The binder, a nanobody, covered a patch of a bacterial VapC family toxin where two helical stretches and a loop came together, with nonpolar side chains at the center and charged ones around the rim. All structures and binding effects described here were computed, not measured.

Target sequence: MNILLDTHIILWSAAEEERISKRAIIEIESPANTLWYSPVSVWEILVLAEKGRIQIGPLHEKAVREMFKKLPLKEAALNTEVAVQSRLIDLPHQDPADRFLAATAVVYGFTMLTADKRILEARSFSTMPAVD

Starting binder sequence: QVQLQESGGGLVQAGGSLRLSCKASGITVKKFVMTWYRQAPGKERELVALILAFGVTQTVDSVKGRFTISRDNVQNTVYLEMNNLKPEDTAVYYCNAQSMFGPENYWGQGTQVTVSS

In silico complex, binder last:
Amino acid sequence: MNILLDTHIILWSAAEEERISKRAIIEIESPANTLWYSPVSVWEILVLAEKGRIQIGPLHEKAVREMFKKLPLKEAALNTEVAVQSRLIDLPHQDPADRFLAATAVVYGFTMLTADKRILEARSFSTMPAVD
Amino acid sequence: QVQLQESGGGLVQAGGSLRLSCKASGITVKKFVMTWYRQAPGKERELVALILAFGVTQTVDSVKGRFTISRDNVQNTVYLEMNNLKPEDTAVYYCNAQSMFGPENYWGQGTQVTVSS
């Protein structure tokens, strides 16, 4: 299956795998699955680092580029259809990053791996829990 | 409970090499941003090199190509391999561990490196 990792799952996969459930780790490591990321997650990680919410050293761009180079993730490109869907998708919150990620999952037909209970309770697209 | 123990400092002639070690207890070095800092007499403490939790390294320009940071997760130890040492590298070298996501920030006691001409 095609799995889109949300931003925190990307960070946990890189640095704190124990936060991810054993079931989710089996899916992440399965050769039958393809793992995807959105450029929105790249942007989110840079914002978090600039605000001091995560610690990745003083060279933020270099750290982020090298992190994605080390992870076995394919880029799910942003396009017009994702942008349109980000405004139409039925989500309870208006966080632009969450809406773009969910829209990416809808447009590409991916399953979104997340720990966010509000996203997991959405009925408009396919999701998978990252935590027990 | 958390302890960072630096070792491997000493007196060395210019052009020489040293390997610093930072052995950790109470934390797992793989989960932290591990950084070497140095402080020369009368100067501010400065970042030298770091290794991120996901293994990416950053090194300041003044030591790039001469110093290499590395990590041994089995020994729970971080190293600083210092080659082609110069008198301006003379300082106390400190190990630092900083959590990527949390507020944890730990310091070692430091090890003296003295480079004679």

Residues are numbered sequentially along each chain, not by an antibody scheme. The binder's CDR1 met target Glu18, its CDR2 lay along the loop from Ile56 to Leu59 and the helix after it, and its CDR3 reached Leu11, Glu16 and Gln55. Each candidate was a mutant of the baseline, the best design up to that point.

## Candidate 1: Position 101

In the Phe101→Leu variant, recognition of the target was predicted to be better. This CDR3 phenylalanine had packed against target Leu11, Trp12, Glu16 and Ile54. Leucine gave up Trp12 but kept the rest, while the binder's Met100 gained contact with target Ala15 and Ile56. The smaller side chain may have let its neighbor settle closer. This became the baseline.

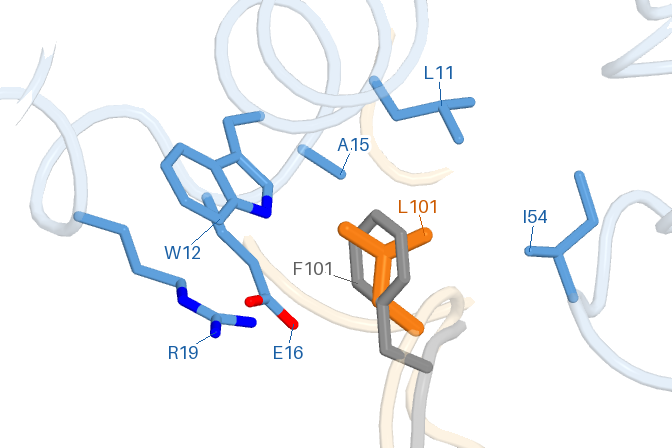
Phe101→Leu near target Leu11, Trp12, Glu16 and Ile54, with the old side chain gray, the new one orange and target residues blue. Here and below, any dashes link polar atoms that lie close in one sampled model; the discussion ignores those that don't recur across predictions.

## Candidate 2: Positions 52 and 58

Leu52→Lys and Gln58→Arg, placed together in CDR2, seemed highly unfavorable to predicted binding. Leu52 had rested on target Ile56 and Ala63, and Gln58 had hydrogen-bonded to the backbone of target Ile56 and Leu59. The mutant could not be positioned reliably. Burying positive charge here would plausibly be costly, but neither mutation could be blamed individually.

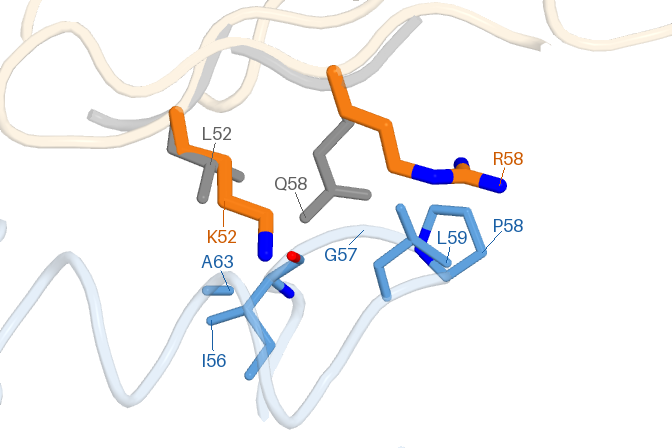
Leu52→Lys and Gln58→Arg laid onto the baseline's pose, beside target Ile56, Leu59 and Ala63.

## Candidate 3: Position 101

The expected effect of Leu101→Ile on affinity was negligible. Isoleucine, which branches nearer the backbone, still touched target Leu11 and Glu16 but no longer reached Ile54, a contact that appeared dispensable. Leucine was retained.

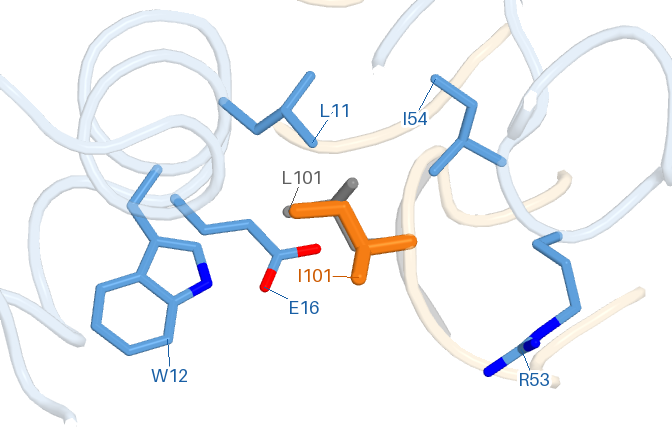
Leu101→Ile among target Leu11, Glu16 and Ile54.

## Candidate 4: Position 102

Given Gly102→Tyr, the binder was predicted to hold the target less well. The CDR3 glycine had only grazed target Glu16, whereas tyrosine hydrogen-bonded to Glu16 and Arg19. Although binder Phe54 also gained target Ala14, Gln58 lost its bond to the target's Ile56 backbone and Leu101 left target Ile54. New bonds at the rim may have come at the price of a shifted interface.

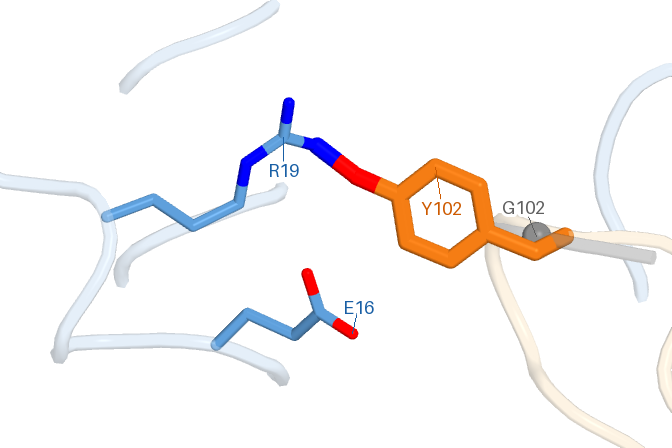
Gly102→Tyr beside target Glu16 and Arg19.

## Candidate 5: Positions 58 and 105

In the variant with Gln58→His and Asn105→Gln, computed recognition was much poorer. Histidine lay against target Pro58 and Leu59 without making glutamine's backbone hydrogen bonds. CDR3 position 105 had no lasting target contact before or after, so the lost bonds were the likelier cause, though this was not tested separately.

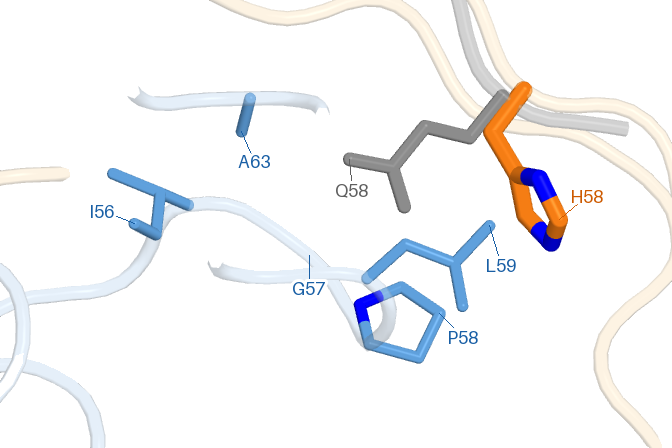
Gln58→His against the target loop from Ile56 to Leu59.

## Candidate 6: Position 100

Met100→Tyr appeared unfavorable to modelled binding. The backbone hydrogen bond between this CDR3 position and target Gln55 survived, as did packing on Ala15, but the ring exchanged target Ile56 for Leu11. Binder Ala53 lost target Ala15, and Leu101 lost Leu11. A rigid ring probably crowded neighbors that flexible methionine had accommodated.

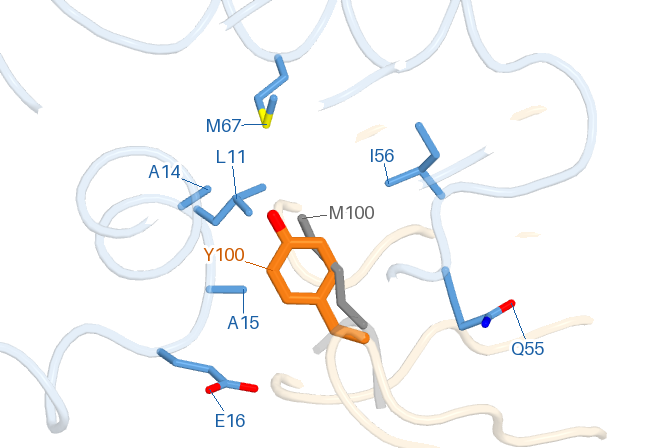
Met100→Tyr among target Leu11, Ala15, Gln55 and Ile56.

## Candidate 7: Positions 58 and 100

The predicted effect of Gln58→Asn with Met100→Phe was strongly detrimental. Asparagine lost the bonds to the target backbone and merely brushed Leu59 and Lys62. Phenylalanine preserved methionine's contacts and added target Leu11. The visible damage was thus at binder position 58, although the ring may have contributed.

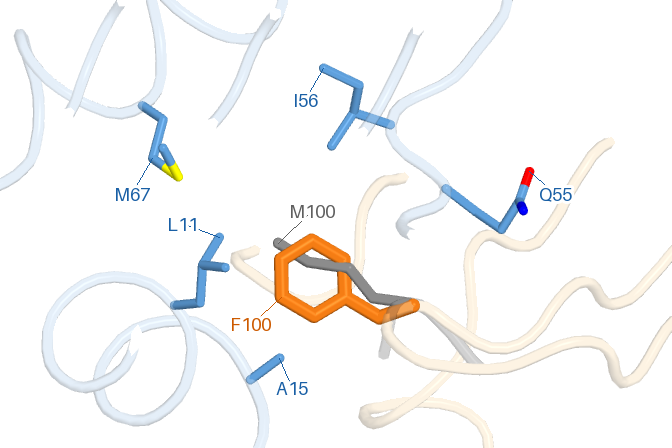
Met100→Phe among target Leu11, Ala15, Gln55 and Ile56.

## Candidate 8: Position 55

With Gly55→Ala, the binder was expected to bind worse. Neither residue at this CDR2 position touched the target consistently, so contacts offered no explanation. Glycine permits backbone angles that alanine resists, and the loop may have needed them.

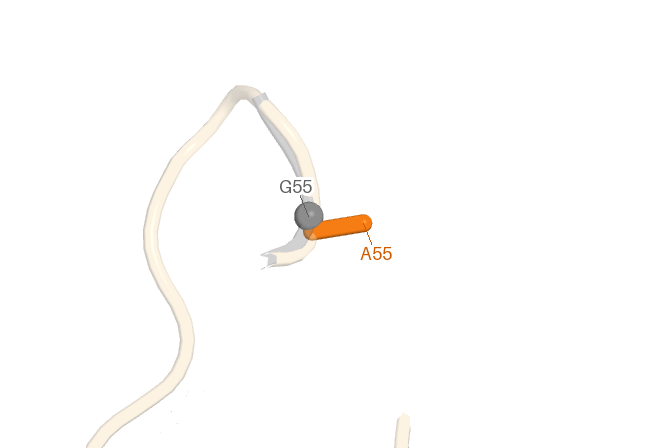
Gly55→Ala, with no target residue near enough to be drawn.

## Candidate 9: Positions 33 and 102

In the variant carrying Val33→Tyr and Gly102→Ile, predicted recognition was far poorer. Val33, in CDR1, had packed against target Gln55, and Gly102 had skimmed Glu16. No trustworthy arrangement of the complex emerged after both were enlarged. Crowding was a possible cause, at either site or both.

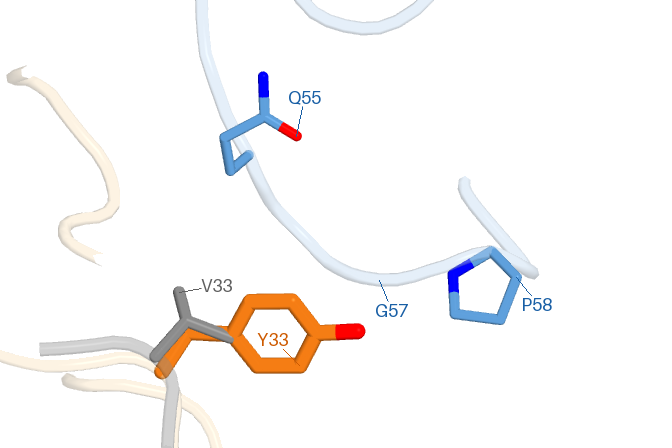
Val33→Tyr near target Gln55, Gly57 and Pro58.

## Candidate 10: Positions 31 and 56

Lys31→Arg and Val56→Ser together seemed favorable to computed binding. In CDR1, arginine kept lysine's salt bridge to target Glu18 and also packed against it. In CDR2, valine had touched target Glu66 and Lys70; serine let go of Lys70 but hydrogen-bonded to Glu66. A hydroxyl plausibly suited this charged edge, although the credit could not be divided. Both mutations entered the baseline.

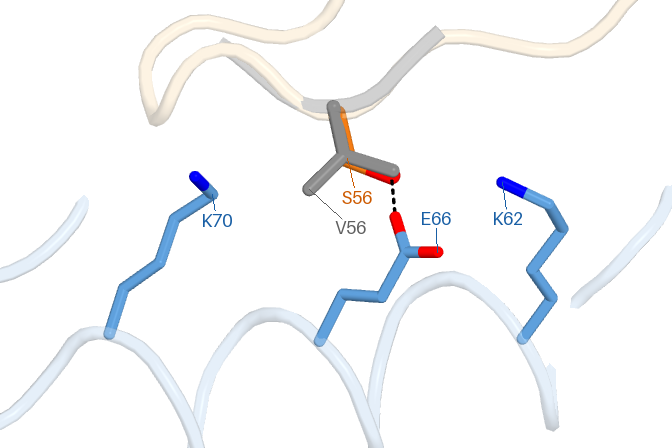
Val56→Ser near target Lys62, Glu66 and Lys70.

## Candidate 11: Position 99

Ser99→Asn had essentially no expected effect on affinity. Either residue at this CDR3 position made only glancing contact with target Glu16 and Gln55. Binder Arg31 gained a salt bridge to target Glu16, while Met100 lost a contact it had by then made with Leu11, and these changes may have cancelled. Serine stayed.

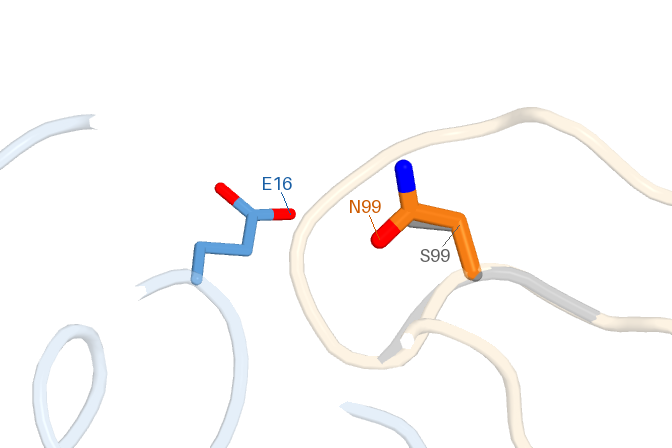
Ser99→Asn beside target Glu16.

## Candidate 12: Position 54

Given Phe54→Trp, the binder was predicted to bind better. The CDR2 phenylalanine had lain on target Ala63, Glu66, Met67 and Lys70. Tryptophan released Lys70, extended to Ala14 and Ile56, and hydrogen-bonded to the Ala63 backbone. Its broader ring, which carries a hydrogen-bond donor, apparently filled the space between the helices more fully. This became the baseline.

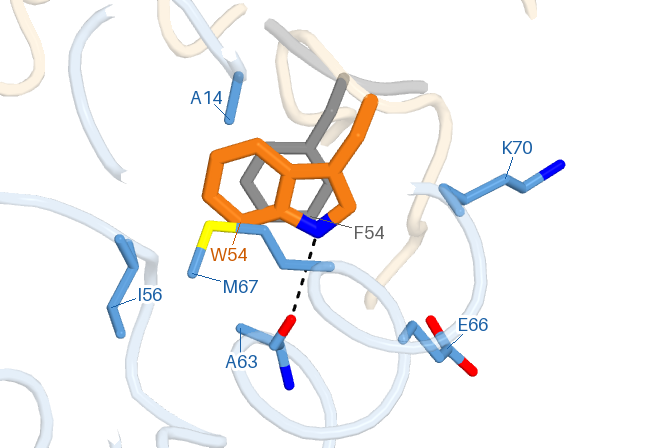
Phe54→Trp among target Ala14, Ile56, Ala63, Glu66, Met67 and Lys70.

## Candidate 13: Position 58

In the Gln58→Asn variant, modelled recognition was poorer. Asparagine still packed on target Leu59 but lost Gly57 and the backbone bonds to Ile56 and Leu59. It offers the same amide on a chain one carbon shorter, so this isolated mutation suggested that reach mattered.

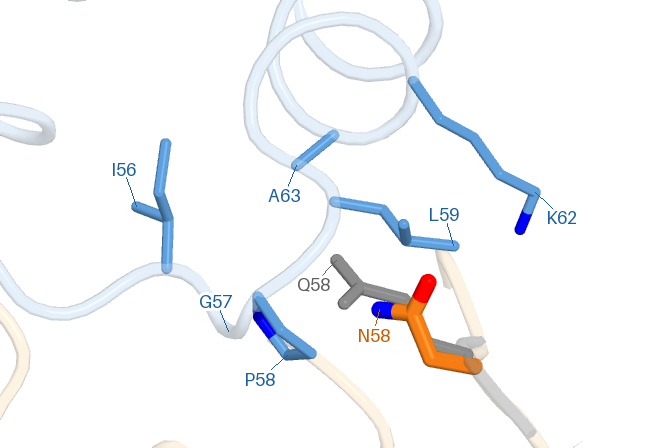
Gln58→Asn beside target Ile56, Gly57 and Leu59.

## Candidate 14: Position 31

Arg31→Thr seemed inconsequential for predicted binding. The salt bridge to target Glu18 disappeared, leaving only a faint contact with Ala15. Salt bridges near solvent often contribute little, and this result hinted that Ser56 had supplied the gain in candidate 10. Arginine was kept.

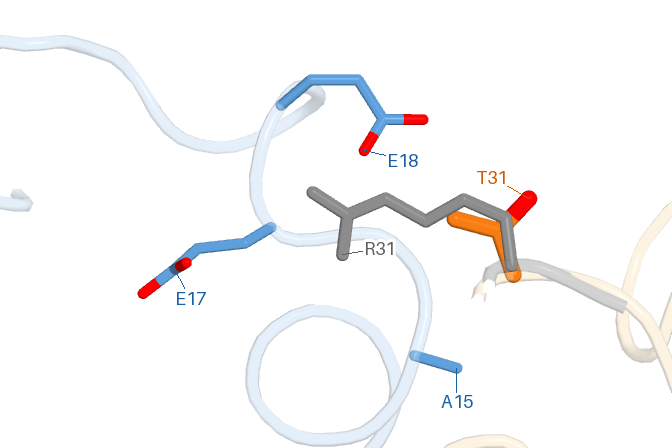
Arg31→Thr near target Ala15 and Glu18.

## Candidate 15: Positions 31 and 100

The computed effect of Arg31→Phe with Met100→Tyr was detrimental. Phenylalanine replaced the salt bridge to target Glu18 with simple packing. Tyrosine kept target Ala15, Ile56 and the Gln55 backbone bond but lost Leu11, and binder Leu101 parted from target Leu11 and Glu16. Given candidates 6 and 14, tyrosine was the stronger suspect.

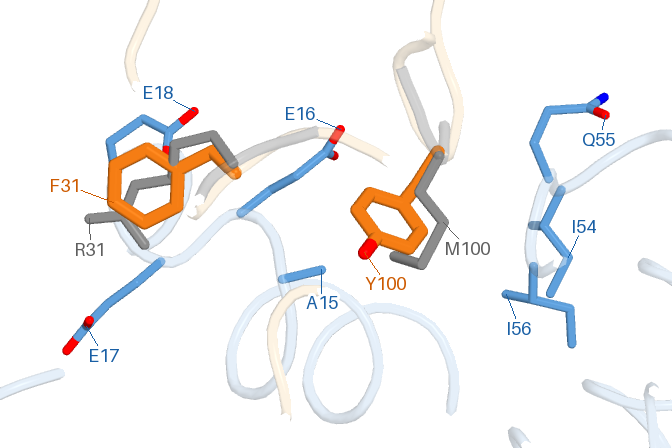
Arg31→Phe and Met100→Tyr near target Ala15, Glu18, Gln55 and Ile56.

## Candidate 16: Position 101

With Leu101→Tyr, the binder was expected to bind about as before. Tyrosine kept leucine's contacts, added packing on target His8 and Trp12, and hydrogen-bonded to His8. That bond may have offset the bulk that seemed to handicap phenylalanine. Leucine remained.

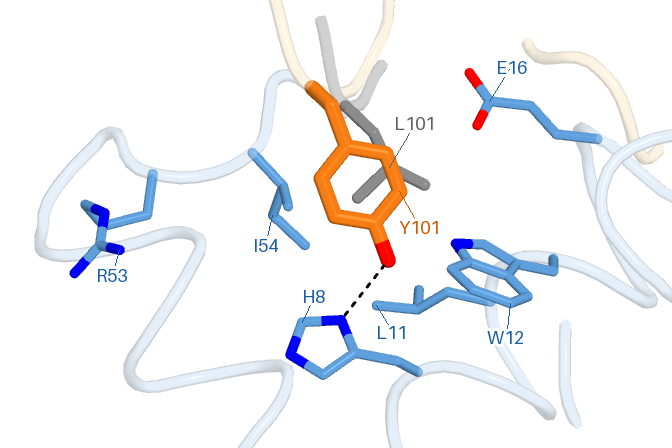
Leu101→Tyr among target His8, Leu11, Trp12, Glu16 and Ile54.

## The resulting design

Candidate 12 was the best overall, combining Lys31→Arg, Phe54→Trp, Val56→Ser and Phe101→Leu. It was predicted to bind far better than the starting design, with a confidently modelled interface.

Final binder sequence: QVQLQESGGGLVQAGGSLRLSCKASGITVKRFVMTWYRQAPGKERELVALILAWGSTQTVDSVKGRFTISRDNVQNTVYLEMNNLKPEDTAVYYCNAQSMLGPENYWGQGTQVTVSS

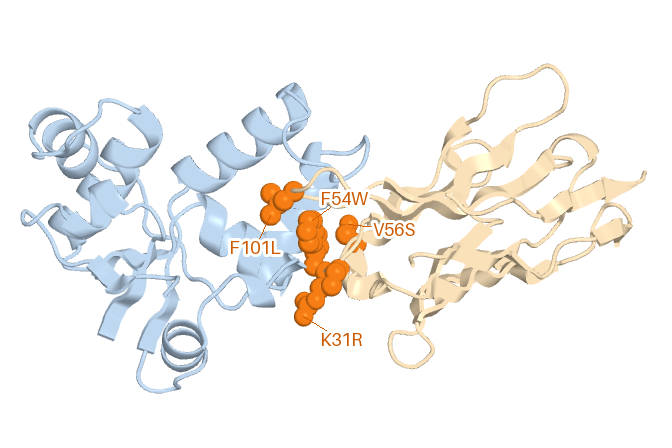
The final complex, with the target pale blue, the binder pale orange and side chains that differ from the start as orange spheres.

## What the target favored

The predictions favored an interface carried by CDR2 and CDR3. In CDR2, they preferred tryptophan at position 54 to span the target's helices, and glutamine at 58 to reach the backbone of target Ile56 and Leu59. Nonpolar Leu52 against target Ile56 and Ala63, and small, polar Ser56 beside target Glu66, also belonged to the best design, though neither was varied alone. In CDR3, flexible methionine was preferred at 100, while 101 accepted leucine, isoleucine or tyrosine. Positions 31 and 99 showed some latitude.

The predictions argued against replacing Gln58, putting a ring at 100, or giving up the glycines at 55 and 102. Positive charge at 52 and bulk at 33 were also suspect, but only as parts of double mutants. Added contacts did not by themselves improve predicted binding, particularly when they displaced those already in place.